# Reading a nanobody interface, mutation by mutation

The starting design is a 116-residue nanobody modelled against a VRR-NUC domain-containing protein from Hyphomicrobiales.

Target sequence: MTRRQSESAIQIAVAEFLKLSLPDSVKAFHVPNGGRRDARTGARLKREGVKAGAPDWVLLRQGGACGLIELKTESGNLSGVQREWRDWCGENGVPYAVCRSVGDVQSVLVDWNIPLKGGRVSA

Starting design: QLQLVESGGGLVQAGGSLRLSCTASGSAYAMGWFRQGPGKEREFVAYIDGSGGRPYYADSVKGRFTISRDNAKNTLYLQMNSLKSEDTAVYYCAALPSENDDSGVWGKGTRVTVSS

Backbone model:
């Protein structure tokens, strides 16, 4: 059993994996909802439209298709607001997954029929 | 421009072992191995993150494959043990040239065939 990873370490590993793996036809970006904040900063971000529990990653494909990924540590559980997001996605047909590793993310890409980058990138 | 060259592929019997190498022509930050089997989509095999050097593995290879990196030789390795016919694929090396790059560079691949 390897040492337990922080959520930040998992986020970095997933970001690197997606940069390596996704074809140009798929855009992926991180929604930075995490991290420590004082009450003043948190209130400002909420006024700017940050939503509690929003999934960590948004993947966009041709045709307007999207998928949402929530990242958790090995032992982490969804919070109440994160469960509300999961449930809403399920009710509304938005693909949603909880991932705890790079391997989990790869499996989700397969399930969502997102191919990995094929062939060579020009040198 | 970063270039990656894989080597070490070949024909091996099920239960056997192979070691793949990937030599980078310049600095590489994060590096990994991917594979594409006959009639299948490309899939992740193993990856070493750029900051911590921590390895990550696909479930199908955990306990059988070991990824490692020799920074002095600018070379990524994949030790593949207990090979199965399902491991037959072209294996590709991929890397991010720096932590600030948004996409990776890929090698041309090395073919591994596992006979039963």
């Amino acid at each position: 059993m390897t040492r337990r990873q922080s959520e930040s370490a998992i986020q970095i590993a997933v970001a690197e994996f997606l940069k390596l793996s996704l074809p140009d036809s798929v855009k992926a970006f991180h929604v930075p909802n995490g991290g420590r904040r004082d009450a003043r900063t948190g209130a400002r971000l909420k006024r700017e439209g940050v939503k509690a529990g929003a999934p960590d990653w948004v993947l966009l494909r041709q045709g307007g298709a999207c998928g949402l990924i929530e990242l958790k540590t090995e032992s982490g559980n969804l919070s109440g607001v994160q469960r509300e997001w999961r449930d809403w996605c399920g009710e509304n047909g938005v693909p949603y997954a909880v991932c705890r590793s790079v391997g989990d993310v790869q499996s989700v890409l397969v399930d969502w029929n997102i191919p990995l980058k094929g062939g060579r990138v020009s040198a | 421009q970063l270039q990656l060259v894989e080597s070490g592929g070949g024909l091996v019997q099920a239960g056997g072992s192979l070691r793949l190498s990937c030599t980078a022509s310049g600095s590489a930050y994060a590096m990994g191995w991917f594979r594409q089997g006959p009639g299948k989509e490309r899939e992740f095999v193993a990856y070493i993150d750029g900051s911590g050097g921590r390895p990550y593995y696909a479930d199908s290879v955990k306990g059988r494959f070991t990824i490692s990196r020799d920074n002095a030789k600018n070379t990524l390795y994949l030790q593949m043990n207990s090979l199965k016919s399902e491991d037959t694929a072209v294996y590709y090396c991929a890397a991010l040239p720096s932590e600030n790059d948004d996409s990776g560079v890929w090698g041309k691949g090395t073919r591994v065939t596992v006979s039963s």

Every structure and outcome here is a computed prediction, plausible but untested by experiment. Numbering runs sequentially along each chain, without an antibody scheme, and residues belong to the binder unless marked as the target's.

The nanobody sits against a target helix. Y47 lies on target A13, E16 and L20 and hydrogen-bonds to that glutamate, as does the backbone of G50. A30 and L96 also touch target E16, while F34 and F44 meet target F17. On one flank, Y56 reaches target Q5, A13 and V102; on another, R42 and W106 contact the loop around target K117.

Each mutant is compared with the parent, the best design so far.

## 1. Y56T

Is Y56T a stronger binder than the parent, or a weaker one?

Prediction: Neither; it binds about equally.

Threonine keeps the contact with target V102 but gives up tyrosine's packing on target Q5 and A13 and its hydrogen bond to that glutamine. Those interactions seem to add little here. The parent stays.

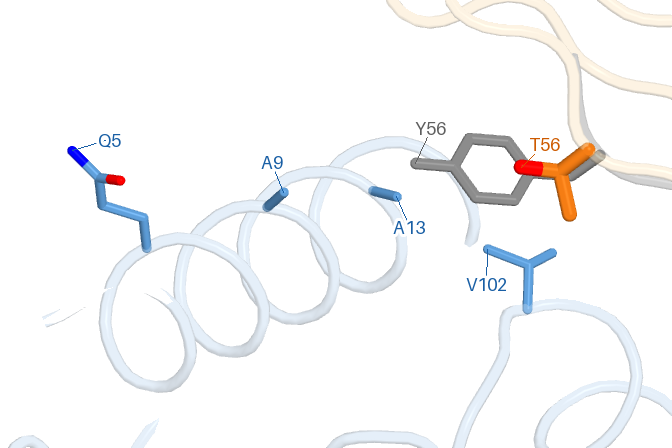
Y56T near target Q5, A13 and V102, with the old side chain in gray, the new one in orange and target residues in blue. Here and below, any dashes link polar atoms that lie close in one sampled model; the text follows the consensus of the predictions, so the two can differ.

## 2. Y56I/L96Y

How does Y56I/L96Y affect binding?

Prediction: Very negatively, most likely.

In the parent, Y56 hydrogen-bonds to target Q5, and L96 rests against target E16, K19 and L20. The mutant cannot be placed reliably on the target, so its contacts cannot explain the drop or assign the blame. Neither mutation is kept.

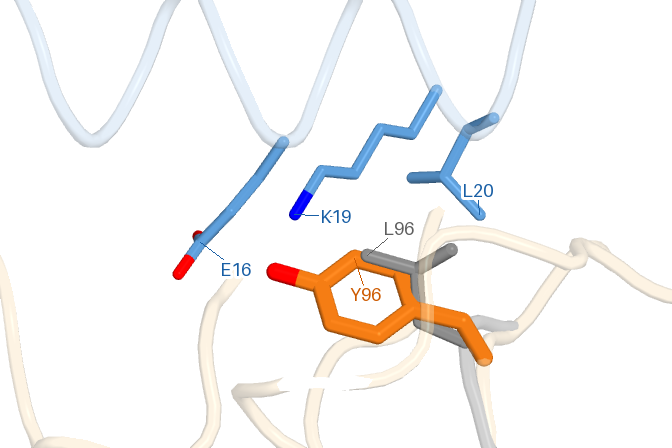
L96Y beside target E16, K19 and L20, with the mutant laid onto the parent's pose.

## 3. R54T/D101Y

Is the R54T/D101Y version a better binder than the parent?

Prediction: No, they're on par.

The shorter threonine loses R54's contact with target Q5, while position 101 only grazes target K19 with either side chain. Y47 trades its hydrogen bond to target E16 for one to the backbone of target A13. The changes appear to balance, and the parent stands.

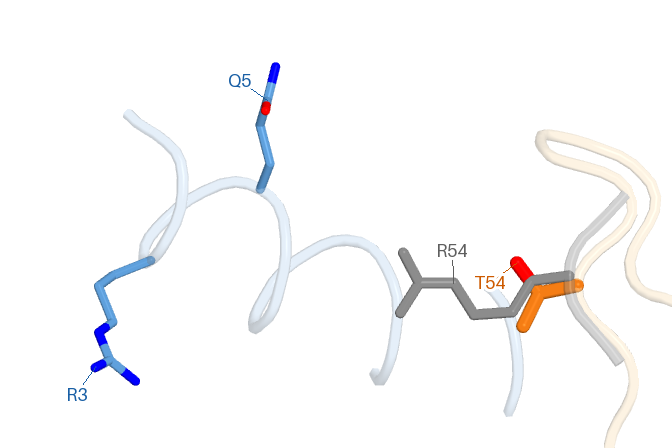
R54T with target R3 and Q5.

## 4. Y56W

Is Y56W worth synthesizing for tighter binding?

Prediction: Yes, likely worth it.

Tryptophan loses the hydrogen bond to target Q5 but keeps tyrosine's packing and extends it to target I10 and S101. Its larger ring probably covers this partly nonpolar patch more fully. Elsewhere, Y29 gains a hydrogen bond to target E16, and R54 to target Q5. This mutant becomes the parent.

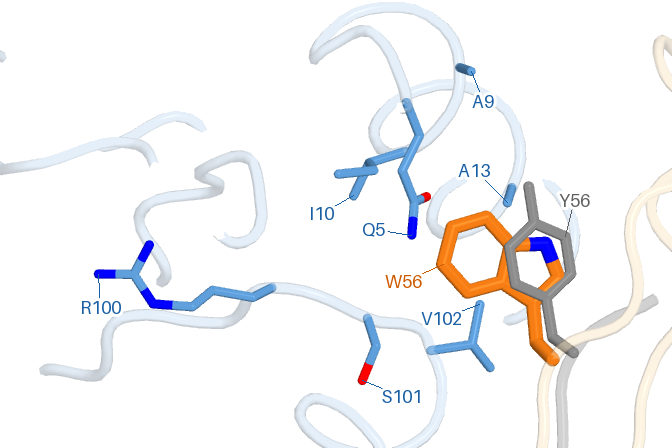
Y56W among target Q5, I10, A13, S101 and V102.

## 5. R54N/W56Y

Which better describes R54N/W56Y: stronger than the parent, or weaker?

Prediction: Weaker.

Tyrosine recovers its hydrogen bond to target Q5 but lacks tryptophan's packing on target I10, S101 and V102. Asparagine also loses R54's bond to target Q5. The smaller ring is a plausible cause, given mutant 4, though both mutations may contribute. R54 and W56 stay.

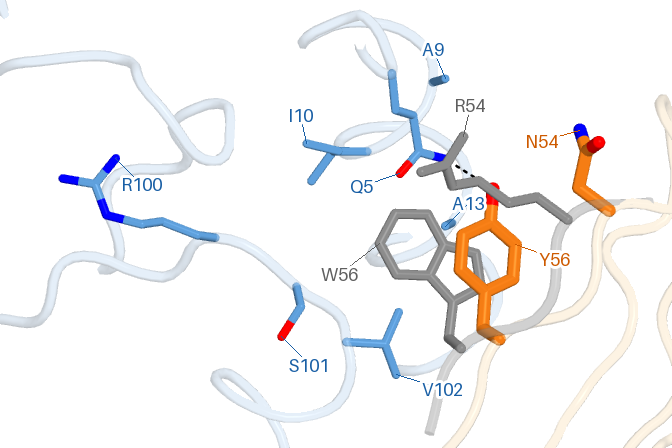
R54N/W56Y with target Q5, I10, A13, S101 and V102.

## 6. Y47F

What is the impact of Y47F on binding?

Prediction: Positive, most likely.

Removing the hydroxyl costs a hydrogen bond to target E16, but the ring stays on target A13, E16 and L20 and now meets target F17. The backbone of S51 picks up a bond to the glutamate. This largely hydrophobic stretch of helix may prefer a nonpolar partner. Y47F is carried forward.

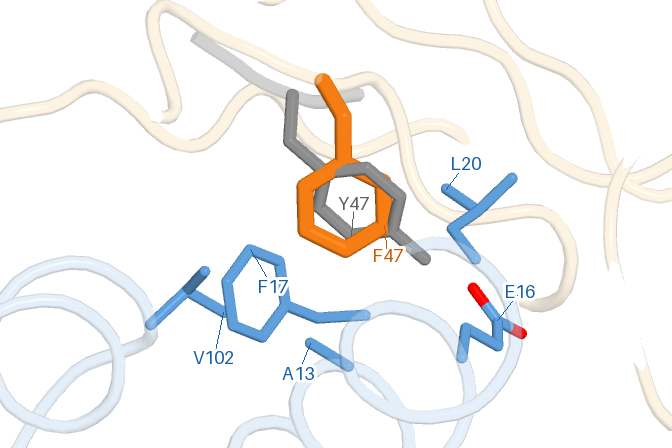
Y47F against target A13, E16, F17 and L20.

## 7. Y29F/A30D

Does Y29F/A30D bind better than the parent?

Prediction: No, it's a far poorer binder.

Phenylalanine loses Y29's hydrogen bond and packing with target E16. Aspartate, replacing a small neutral side chain, puts a negative charge against that same glutamate. Repulsion is a likely cause, although this pair does not separate the two effects. Both are dropped.

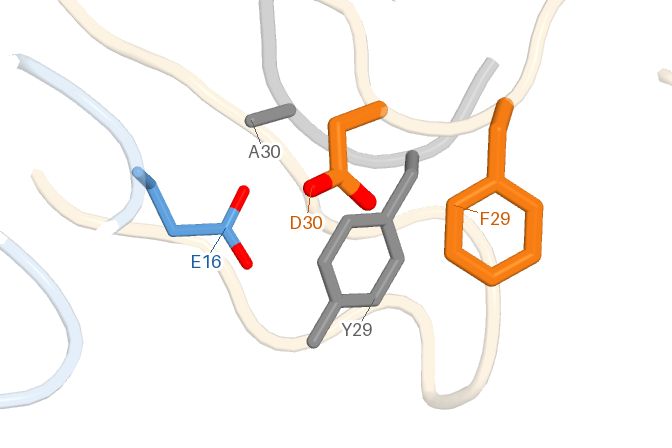
Y29F/A30D around target E16.

## 8. D49S/P97A

If the goal is tighter binding, is D49S/P97A worth making?

Prediction: Yes, it probably is.

D49 touches target A13 but holds its negative charge near target E16. Serine hydrogen-bonds to the glutamate instead, plausibly turning repulsion into attraction. S51 also gains contact with target I12. Position 97 has no consistent contact before or after, though losing proline could alter its loop, so the credit cannot be divided. Both mutations join the parent.

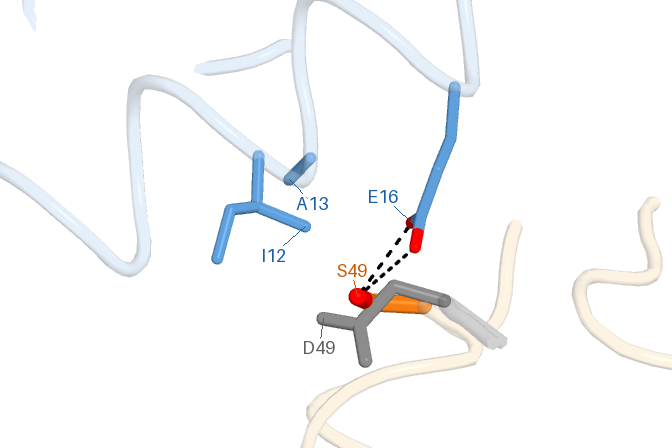
D49S beside target I12, A13 and E16.

## 9. Y29F/F47V

Is Y29F/F47V stronger or weaker than the parent?

Prediction: Neither; binding is about equivalent.

F29 still touches target E16 but cannot hydrogen-bond to it. Valine gives up F47's contacts with target A13, E16 and L20 and meets target V102, while F44 picks up target G103. The contacts do not readily explain why these losses are tolerated. The parent is unchanged.

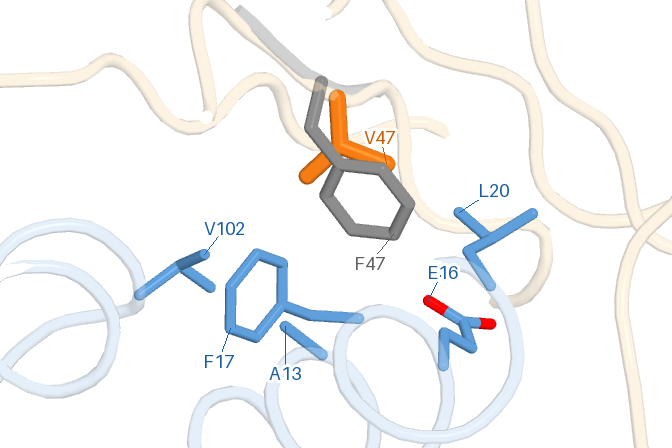
F47V with target A13, E16, L20 and V102.

## 10. S51F/L96Y

How would you describe the effect of S51F/L96Y on binding?

Prediction: Negative, most likely.

F51 keeps serine's contact with target I12 and adds a backbone hydrogen bond to target E16. Y96 meets target E16, K19 and L20, as leucine does, but Y29 loses its hold on the glutamate. Added bulk may be disturbing the fit there. Neither mutation is retained.

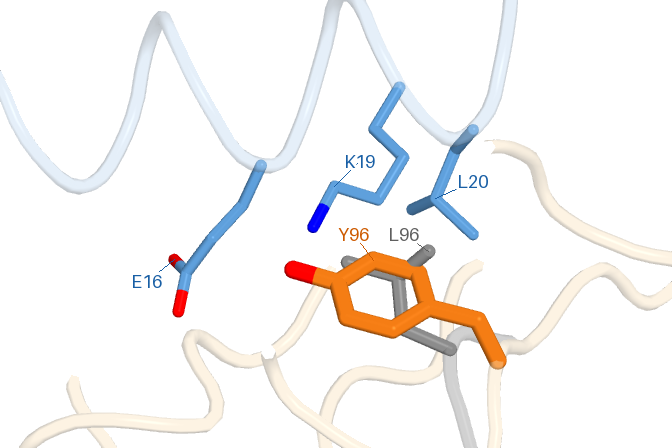
L96Y against target E16, K19 and L20.

## 11. S49Y

Is the S49Y version a better binder than the parent?

Prediction: No, it's a much poorer one.

Tyrosine exchanges serine's hydrogen bond to target E16 for packing on target A13. S51 comes away from target I12, and F34 from target S21, suggesting that the ring is too large for this spot. S49 stays.

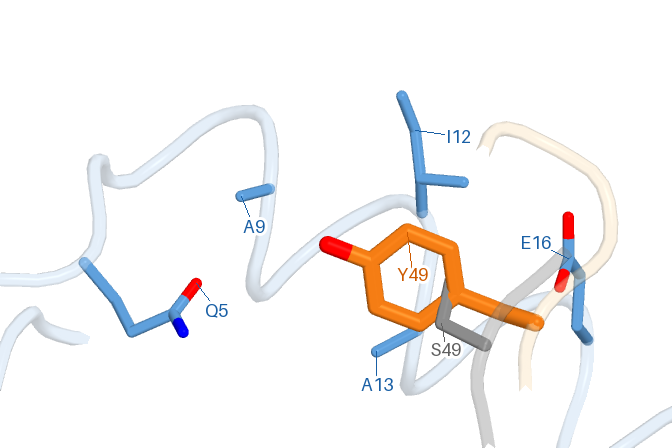
S49Y near target I12, A13 and E16.

## 12. S49K

Would S49K be worth synthesizing to tighten binding?

Prediction: No, it probably binds far worse.

Lysine looks like a natural partner for target E16, yet it only lies against the glutamate, forming no salt bridge. Serine's hydrogen bond disappears, as does S51's contact with target I12. Size and geometry seem to matter more here than opposite charge. The parent keeps serine.

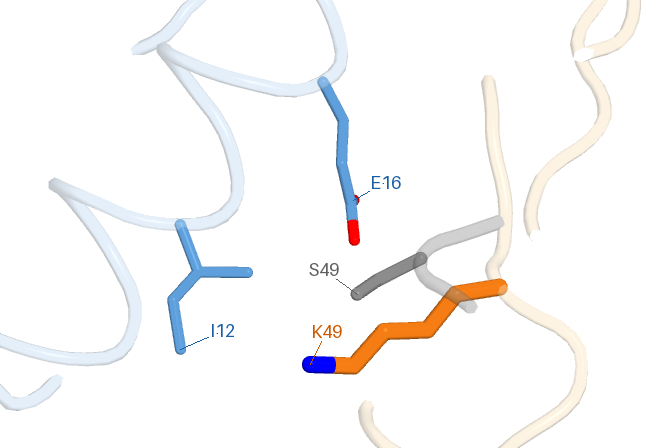
S49K with target I12 and E16, the parent laid onto the mutant's pose.

## 13. D101A/D102P

Does D101A/D102P make a stronger binder or a weaker one?

Prediction: Neither; it roughly matches the parent.

Position 101 hydrogen-bonds to target K19 through its backbone, which alanine preserves. Position 102 only brushes that lysine, as aspartate or proline. Neither acidic side chain appears important, and the parent stays.

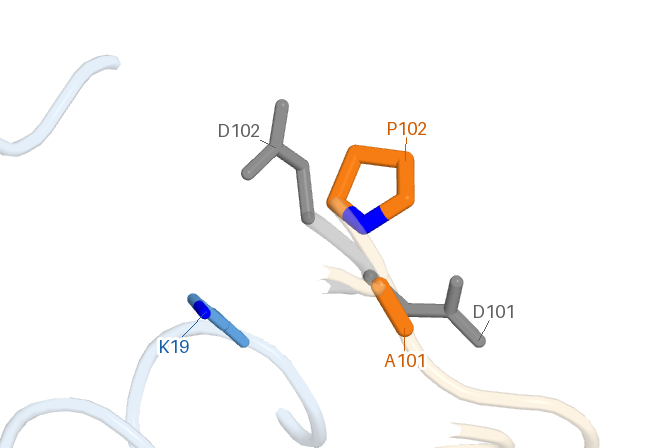
D101A/D102P beside target K19.

## 14. W56A

What does W56A do to binding?

Prediction: It most likely weakens it.

Alanine touches target V102 but cannot reach target I10, A13 or S101. A new salt bridge between R54 and target E74 apparently fails to offset the lost packing and the loss of Y29's hydrogen bond to target E16. Tryptophan is retained.

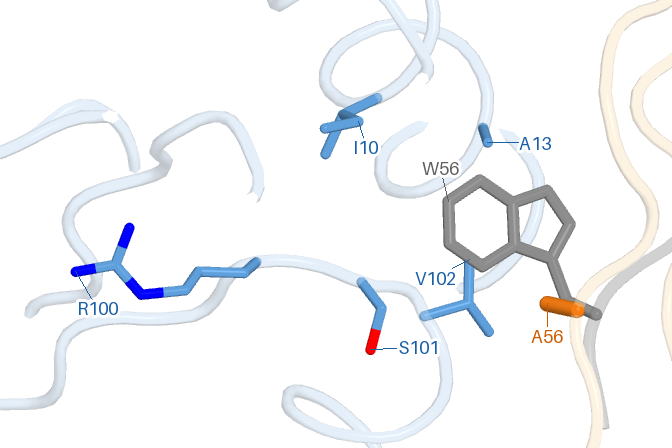
W56A among target I10, A13, S101 and V102.

## 15. S51F

Does S51F alone bind better than the parent?

Prediction: No, the two are on par.

Either side chain touches target I12, so the ring seems to fit without adding much. Because mutant 10 shares this parent, its decline now points to L96Y, alone or in combination with F51. S51 stays.

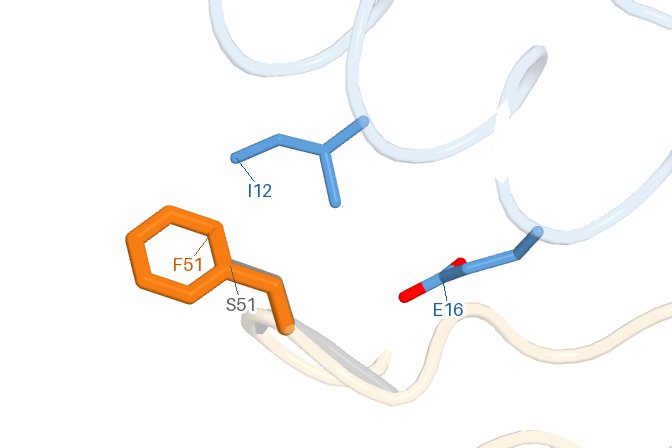
S51F near target I12 and E16.

## 16. L96N

Is L96N worth making for a tighter binder?

Prediction: No, it probably binds worse.

Leucine fits against target E16, K19 and L20, whereas asparagine scarcely reaches them. A polar amide is probably a poor match for the target's leucine and the carbon stems of its charged neighbours. Y29 also loses its hydrogen bond to target E16. L96 is kept.

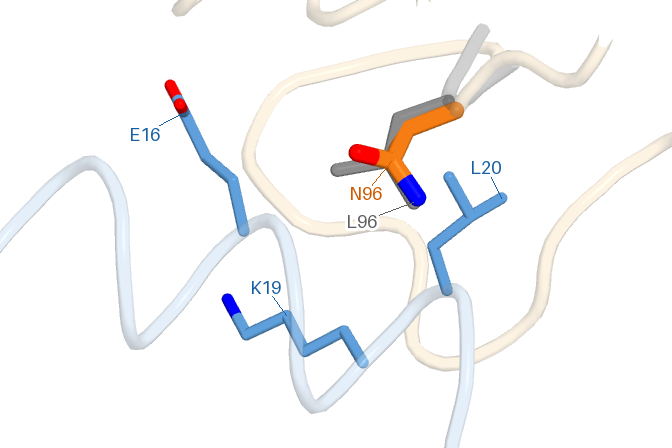
L96N beside target E16, K19 and L20.

## What this target wants

The best design is mutant 8, which carries Y47F/D49S/Y56W/P97A. It is predicted to bind far better than the start, with a confidently modelled interface.

Final design: QLQLVESGGGLVQAGGSLRLSCTASGSAYAMGWFRQGPGKEREFVAFISGSGGRPWYADSVKGRFTISRDNAKNTLYLQMNSLKSEDTAVYYCAALASENDDSGVWGKGTRVTVSS

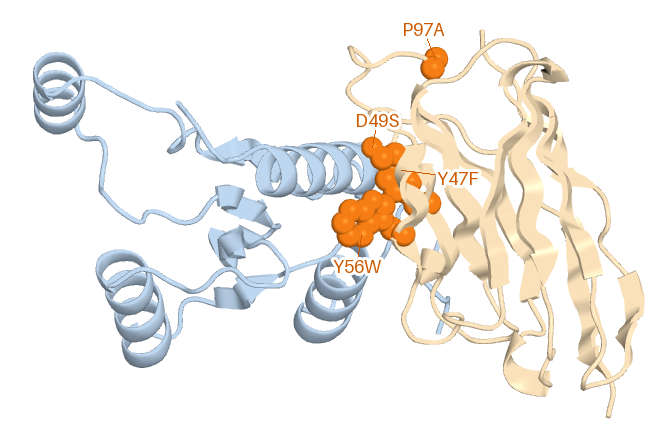
The final complex, with the target in pale blue, the binder in pale orange and side chains that differ from the start as orange spheres.

The predictions favor neutral hydrogen-bond donors around target E16: a small serine at 49, the backbone of G50, and Y29, whose hydroxyl appears dispensable in at least one setting. They argue against acidic residues at 30 and 49, though that evidence comes from paired mutations.

For packing, they favor tryptophan at 56, spanning target I10, A13, S101 and V102, and leucine at 96. Position 47 seems to suit a nonpolar side chain: phenylalanine outranks tyrosine, and valine is tolerated alongside Y29F. F34 and F44 cover target F17 while R42 holds the target loop's backbone, but none of these is varied.

The changes tried at 51, 101 and 102 offer no predicted gain. The ones to avoid are a bulky or long side chain at 49, alanine at 56, and asparagine or probably tyrosine at 96.